Designing a minibinder against a Paenibacillus helix-turn-helix protein

The surface that the binder covers combines the target's N-terminal tip, a loop and neighbouring helices in its first half, and helices toward its C-terminus. The target is an HTH cro/C1-type domain-containing protein from Paenibacillus, and the binder is a 64-residue, three-helix miniprotein. Everything said here about structure and binding comes from computed predictions, not from measurement.

Target sequence: MALFKERLKELRLERGLTQEQLAEQMDIPASSIRRLEVSDSIPRRERLLSFSTFFGESIDYLMGNTNERQRDKKEENNFTPTEEELSRERTEYVIRELVKKYNIDLTNPQDIETLEDMIKIVHRNSQK

Starting binder: MSEEEFRNLVYYLFILVYEEVSDTISDEDFEEFHRMFRRFFKAEGEELEEILKELLEFYKKVAQ

The predicted pose of the binder on its target:
């Protein structure tokens, strides 16, 4: 998985921007860009989504879980999912994997407690 | 379930928790989330299961 700081720097340099220029175009402090490019941390959701919108890339790409760029999808085939669609896909993946993983071990009290917590997360996200 | 499939499950749970809470929790709680995510990045085998349990306990603490 790639670190967020590496993806941020790569995308900024593709646009030919300094850290100050990126900050100005996004209307955020330049110190925020500098910190994010030197730390191993990720921004909070609101800021991550603003990077996603500005660069036109998914949060999964920015977070390093995929190497697939939305730019490449546009060049190849046109359709790029919204973040809402991606969030729904993540929720559906989790539901399928929970059914697969925990259907087998319902006799384990620890797995039952773990499953209950996962179901709360999935349930809240599916009602949004 | 393969280790790769389980890793993906844990990743998506991290993202779902992040999407729900990261804008509202304290800086201290966000740093805790962040430490778990960094450990997840390098984790294998039994540590992935430990991190999943910690993520779910974290969620119980920070979610209403």
């Amino acid at each position: 998985m790639a670190l967020f700081k590496e993806r941020l720097k790569e995308l900024r340099l593709e646009r030919g921007l300094t850290q100050e220029q990126l900050a100005e175009q996004m209307d955020i402090p330049a110190s925020s860009i500098r910190r994010l490019e030197v730390s191993d941390s990720i921004p909070r959701r609101e800021r991550l989504l603003s990077f996603s919108t500005f660069f036109g890339e998914s949060i999964d790409y920015l977070m390093g879980n995929t190497n697939e760029r939305q730019r490449d999808k546009k060049e190849e085939n046109n359709f790029t999912p919204t973040e809402e669609e991606l969030s729904r896909e993540r929720t559906e993946y989790v539901i399928r994997e929970l059914v697969k993983k925990y259907n087998i071990d319902l006799t384990n009290p620890q797995d039952i407690e773990t499953l209950e917590d996962m179901i709360k997360i999935v349930h809240r996200n599916s009602q949004k | 379930m393969s280790e790769e499939e389980f890793r993906n499950l844990v990743y998506y749970l991290f993202i779902l928790v992040y999407e729900e809470v990261s804008d509202t929790i304290s800086d201290e709680d966000f740093e805790e989330f962040h430490r778990m995510f960094r450990r997840f990045f390098k984790a294998e085998g039994e540590e992935l299961e430990e991190i999943l349990k910690e993520l779910l306990e974290f969620y119980k603490k920070v979610a209403q």

Each trial mutates the binder and is compared with the baseline, the best design so far. Mutations are carried forward only when they improve on it.

1. L9I, S26M and K53R together have a negative predicted effect. In the baseline, Leu9 of helix 1 lies against target Val94 and Glu97, the loop residue Ser26 hydrogen-bonds through its backbone to target Arg44, and Lys53 of helix 3 grazes target Gln110. The mutant cannot be placed reliably, so its contacts offer no explanation.

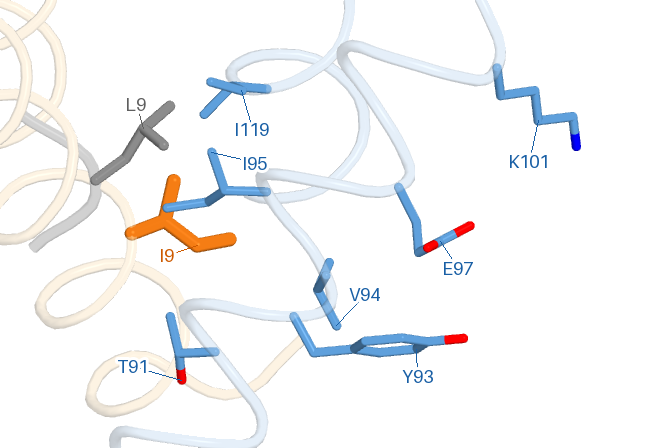
Close-up of L9I with target Tyr93, Val94 and Glu97, showing the old side chain in gray, the new one in orange and target residues in blue. Here and below, any dashes link polar atoms that lie close in one sampled model; a bond that most other predictions lack is treated as absent in the text.

2. With E20Q and L52F, the predicted effect is strongly negative. Binder Glu20 forms a salt bridge with target Arg124, and Leu52 rests on target Met118. Glutamine removes the charge and phenylalanine adds bulk. Either could matter, but the model settles on no trustworthy arrangement.

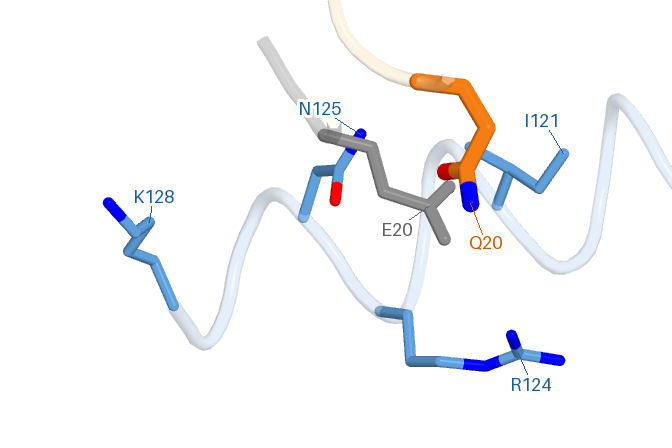
E20Q with target Ile121, Arg124 and Asn125.

3. F30L and F41V, both in helix 2, have a large negative predicted effect. Binder Phe30 covers target Ile42, Pro43 and Arg44, while Phe41 meets target Met1 and Leu3. The mutant's placement is uncertain, though shrinking both rings plausibly leaves too little surface against these patches.

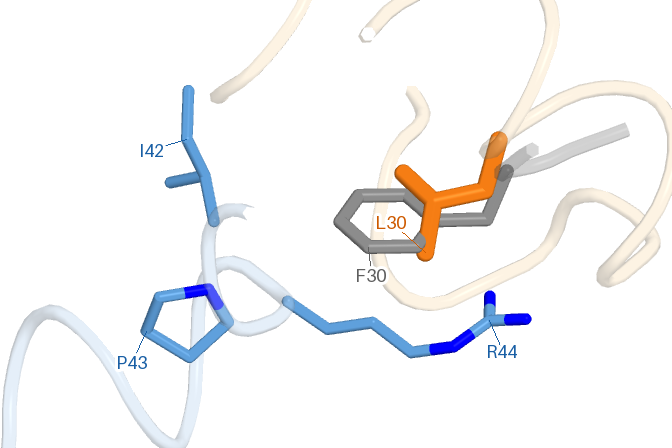
F30L with target Ile42, Pro43 and Arg44.

4. For L13F with V17P, the predicted effect is strongly negative. Binder Leu13 contacts target Val94 and Met118, and Val17 contacts target Ile121. No dependable complex emerges. Proline is a natural suspect, since it lacks the amide hydrogen needed to continue the hydrogen bonding of helix 1.

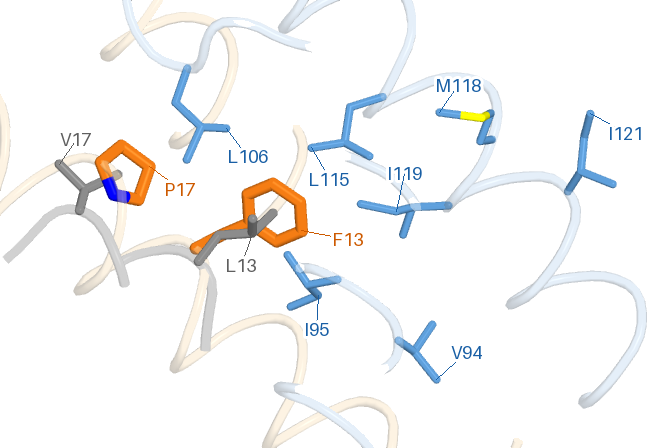
L13F and V17P with target Val94, Met118 and Ile121.

5. L13F paired with A63T has a positive predicted effect, and both enter the baseline. Binder Phe13 keeps leucine's contacts with target Val94 and Met118 and extends to Leu98 and Ile121, suggesting that this hydrophobic patch has room for a ring. Near the end of helix 3, Ala63 only brushes target Arg124, and Thr63 has no lasting contact. The contacts point to Phe13, although it is not tested alone, and the result strengthens the case against proline in trial 4.

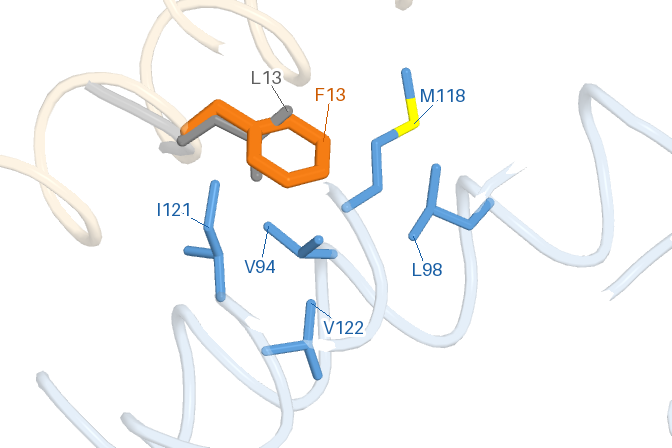
L13F with target Val94, Leu98, Met118, Ile121 and Val122.

6. The predicted effect of L9F and F41R is positive, and both are kept. Binder Leu9 sits on target Val94, whereas Phe9 reaches Glu97, Leu98 and Met118, placing another ring on the patch that Phe13 occupies. Binder Arg41 retains phenylalanine's contacts with target Met1 and Leu3, probably through the nonpolar stem of its long side chain. The gain belongs to the pair, and comes despite a lost salt bridge between binder Glu5 and target Lys100.

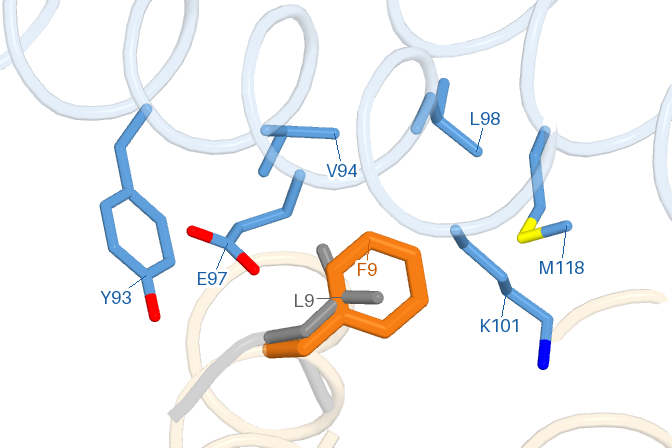
L9F with target Val94, Glu97, Leu98 and Met118.

7. Y12Q, E19F and E20L, all in helix 1, give a negative predicted effect. The binder shifts, and position 12 moves from target Arg90, Tyr93 and Val94 to Thr91, Glu92 and Ile95. Binder Phe19 gives up glutamate's hydrogen bond to target Ser87 and salt bridge to Arg90, lying instead against Arg45, Leu49 and Ile59. Leu20 cannot keep the salt bridge to target Arg124 and only skims Leu106. Removing both charge pairs may leave the helix less firmly located.

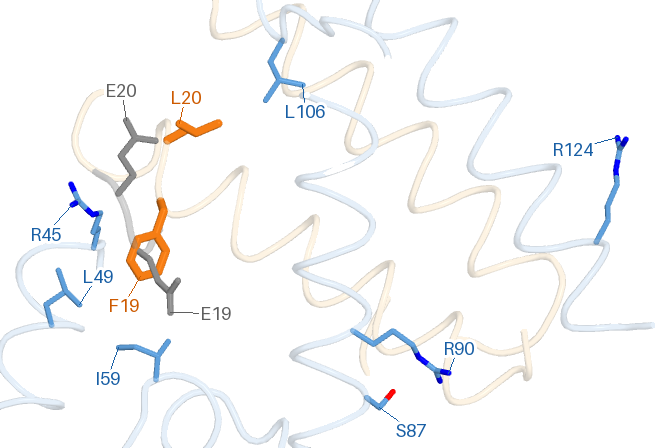
E19F and E20L with target Arg45, Ile59, Arg90 and Arg124.

8. When Y12Q and E19F are combined with S22G, the predicted effect is strongly negative. Binder Gln12 hydrogen-bonds to target Arg90 and touches Tyr93, while Phe19 again meets target Arg45, Leu49 and Ile59. In the loop after helix 1, Gly22 keeps the backbone hydrogen bond to target Arg44 but loses serine's bond to the Arg45 backbone. Glycine may also loosen this loop.

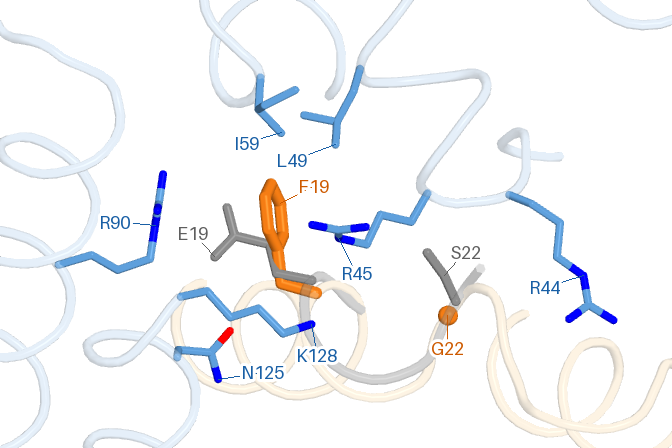
E19F and S22G with target Arg44, Arg45, Leu49 and Ile59.

9. Y12Q and E19F, now with H34Q, have a positive predicted effect, and all three join the baseline. Binder Gln12 keeps tyrosine's contacts with target Arg90, Tyr93 and Val94 and adds a hydrogen bond to Arg90. Phe19 trades polar bonds for contact with target Ile59 while staying against Arg45. In helix 2, Gln34 does what histidine did, touching target Ser41 and Ile42 and hydrogen-bonding to the Ile42 backbone. Comparison with trials 7 and 8 suggests that E20L and S22G are costly, although H34Q may bring a benefit that its contacts do not reveal.

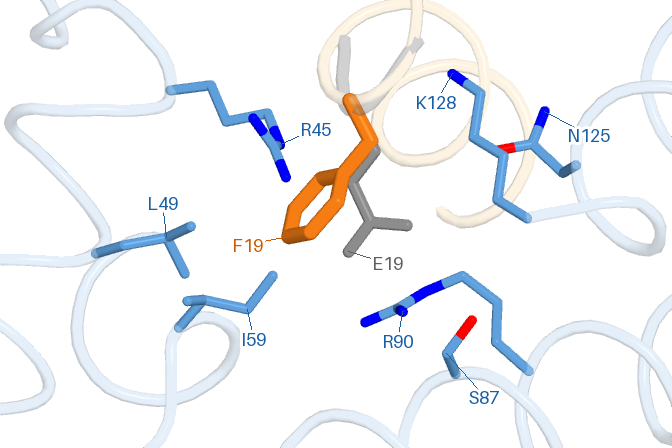
E19F with target Arg45, Ile59, Ser87 and Arg90.

10. I25V and F30A produce a large negative predicted effect. In the binder's loop, Val25 preserves isoleucine's backbone hydrogen bond to target Arg44. Ala30, however, hardly reaches Arg44 and leaves target Ile42 and Pro43, which the ring covered. Together with trial 3, this suggests a need for a large side chain at position 30, though neither trial isolates it.

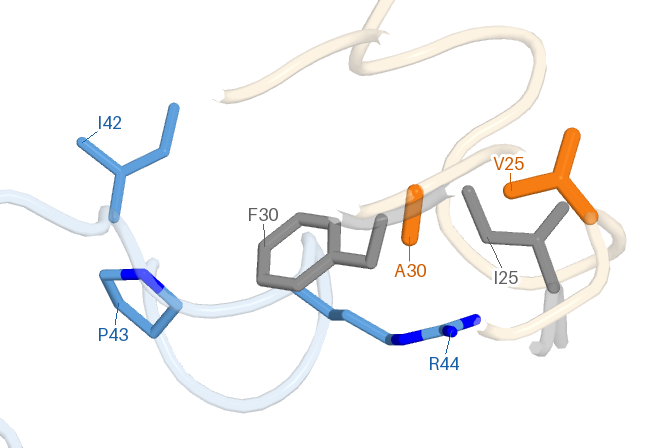
F30A and I25V with target Ile42, Pro43 and Arg44.

11. The predicted effect is negative for E5A, N8G and F37E. Binder Ala5 loses the backbone hydrogen bond to target Tyr93, and Gly8 loses asparagine's hydrogen bonds to target Asn65 and Tyr93. Binder Phe37 lies against target Met1 and Met63, but Glu37 makes only faint contact with Met63. A carboxylate suits methionines poorly and glycine weakens helices, so several causes are plausible.

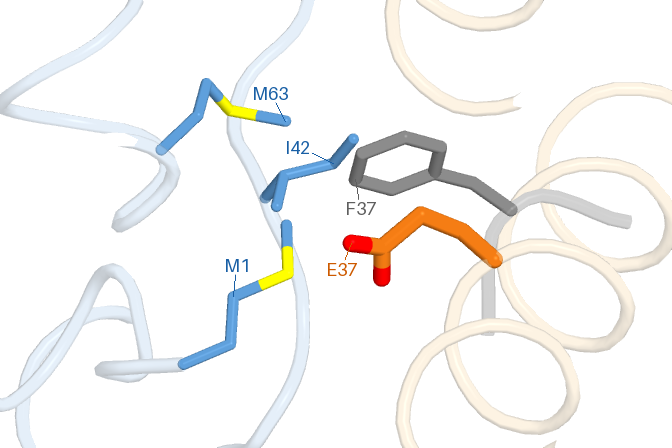
F37E with target Met1, Ile42 and Met63.

12. With F9V and K53L, the predicted effect is about neutral, and the baseline stays. Binder Val9 keeps target Glu97 and Leu98 and picks up Tyr93, but lets go of Val94 and Met118. Leu53 loses lysine's marginal contacts with target Gln110 and Thr114. Unless the two changes offset each other, position 9 does not require a ring.

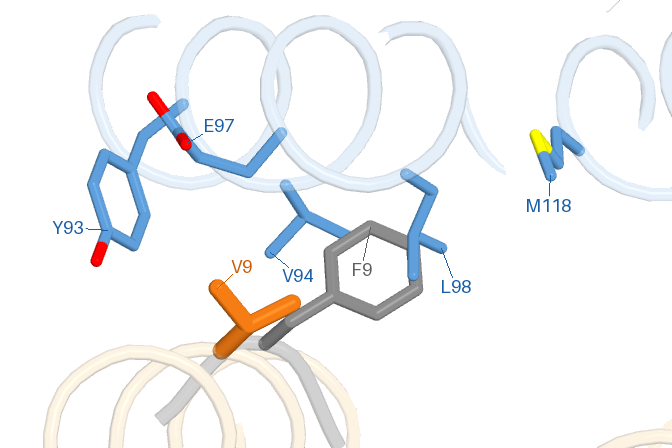
F9V with target Tyr93, Val94, Glu97, Leu98 and Met118.

13. Y18Q and R38F have essentially no predicted effect and are not adopted. Binder Tyr18 nestles against target Ile42 through Arg45 and Leu48, hydrogen-bonding to the backbone of Pro43, Arg44 and Arg45. Gln18 retains only the Pro43 bond. Meanwhile, binder Phe38 spreads over target Leu3, Asp40, Ser41 and Ile42, where arginine scarcely met Asp40. A gain at one site may be masking a loss at the other.

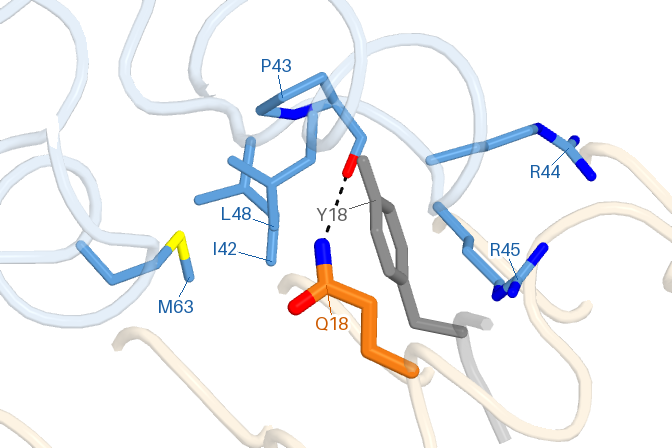
Y18Q with target Ile42, Pro43, Arg44, Arg45 and Leu48.

14. For M1R, I15W and S26W, the predicted effect is strongly negative. Binder Arg1 loses methionine's contact with target Glu97 and only grazes Lys101, while position 26 remains at the fringe of target Arg44. Trp15 adds target Ile59 to isoleucine's partners, Met63 and Arg90, but nearby binder Tyr11 loses its hydrogen bond to target Asp60. Tryptophan may crowd this site, although the other mutations could contribute.

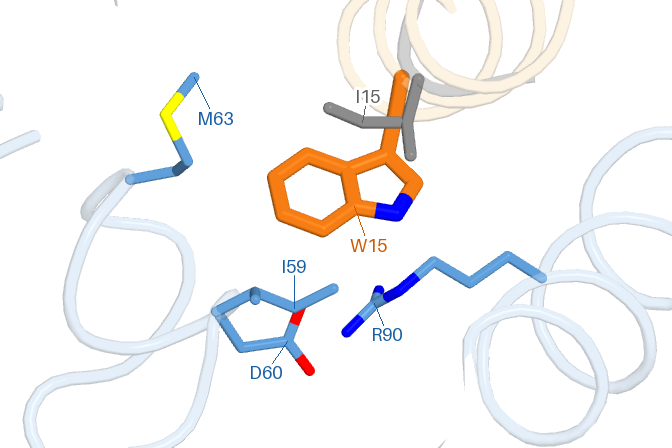
I15W with target Ile59, Asp60, Met63 and Arg90.

15. S22G, M36L and F37K have a negative predicted effect. Binder Gly22 again lacks the bond to the target Arg45 backbone, and position 36 makes no persistent contact before or after. Lys37 keeps target Met63 but exchanges Met1 for Ile42. The binder shifts, and its Phe9 and Phe13 both leave target Met118. The result echoes earlier doubts about glycine at 22 and charge at 37 without separating them.

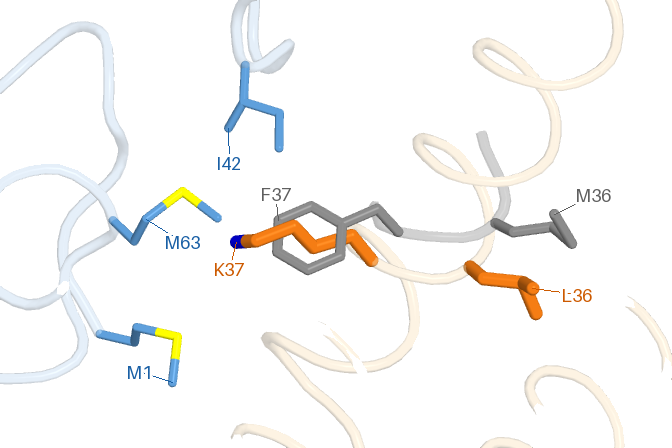
F37K and M36L with target Met1, Ile42 and Met63.

16. M1D with Q12D gives a negative predicted effect. Binder Asp1 loses methionine's contact with target Glu97, whose like charge may repel it. Asp12 might be expected to pair with target Arg90, but the binder shifts and it merely brushes Thr91. Aspartate may be too short to reproduce glutamine's hydrogen bond to Arg90 and its contacts with Tyr93 and Val94.

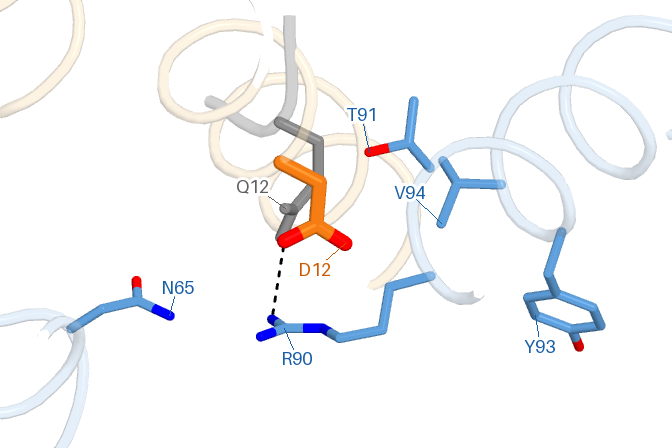
Q12D with target Arg90, Thr91, Tyr93 and Val94.

17. The predicted effect of F19S and R41L is negative. Binder Ser19 loses target Ile59 and hardly touches Arg45. Binder Leu41 still meets target Met1, but gives up Leu3 and arginine's hydrogen bonds to the backbone of Met1 and Ala2. Both substitutions shorten the side chain, and lost reach is a reasonable explanation at either site.

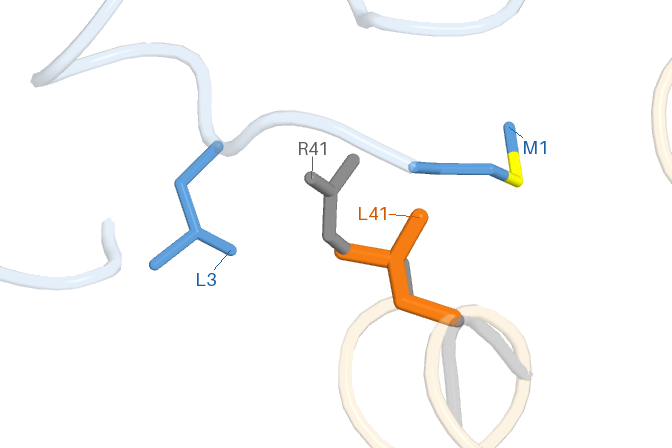
R41L with target Met1 and Leu3, with the old binder laid onto the new pose.

The best design overall is that of trial 9, carrying L9F, Y12Q, L13F, E19F, H34Q, F41R and A63T. It is predicted to be far better than the start, and its interface is modelled with confidence.

Final binder: MSEEEFRNFVYQFFILVYFEVSDTISDEDFEEFQRMFRRFRKAEGEELEEILKELLEFYKKVTQ

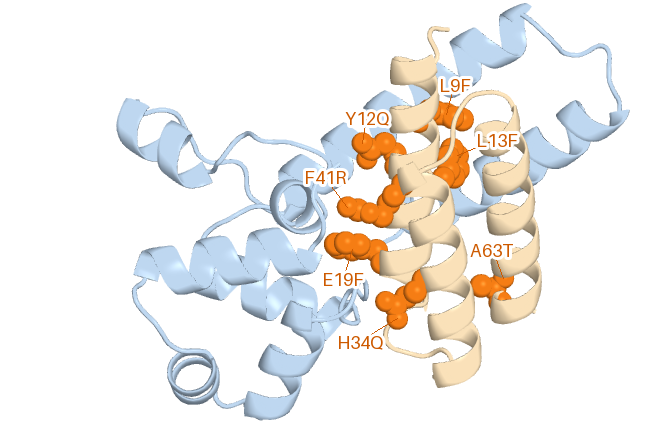
The whole final complex, with the target in pale blue, the binder in pale orange and side chains that differ from the start as orange spheres.

The predictions favor a hydrophobic face against target Val94, Leu98, Met118 and Ile121, supplied by binder Phe13 and a nonpolar residue at 9, with Val17, Leu52 and Leu56 alongside. Around this patch, they favor Glu20 opposite target Arg124 and glutamine at 12 against target Arg90. Binder Ile15, Phe19 and Phe37 provide nonpolar cover for target Ile59 and Met63.

Along target Ile42 to Arg45, the favored design has a ring at binder position 30 and hydrogen bonds to the exposed backbone from Tyr18, Ser22 and Gln34, although Tyr18 can give way to glutamine when Phe38 is present. At target Met1 and Leu3, it has a far-reaching side chain such as arginine at binder position 41.

Because every trial combines mutations, the warnings about individual binder positions are inferences. The predictions lean against proline within helix 1, glycine at 22, smaller side chains at 30, serine at 19, tryptophan at 15, aspartate at 12, a charge at 1 or 37, and removal of the negative charge at 20.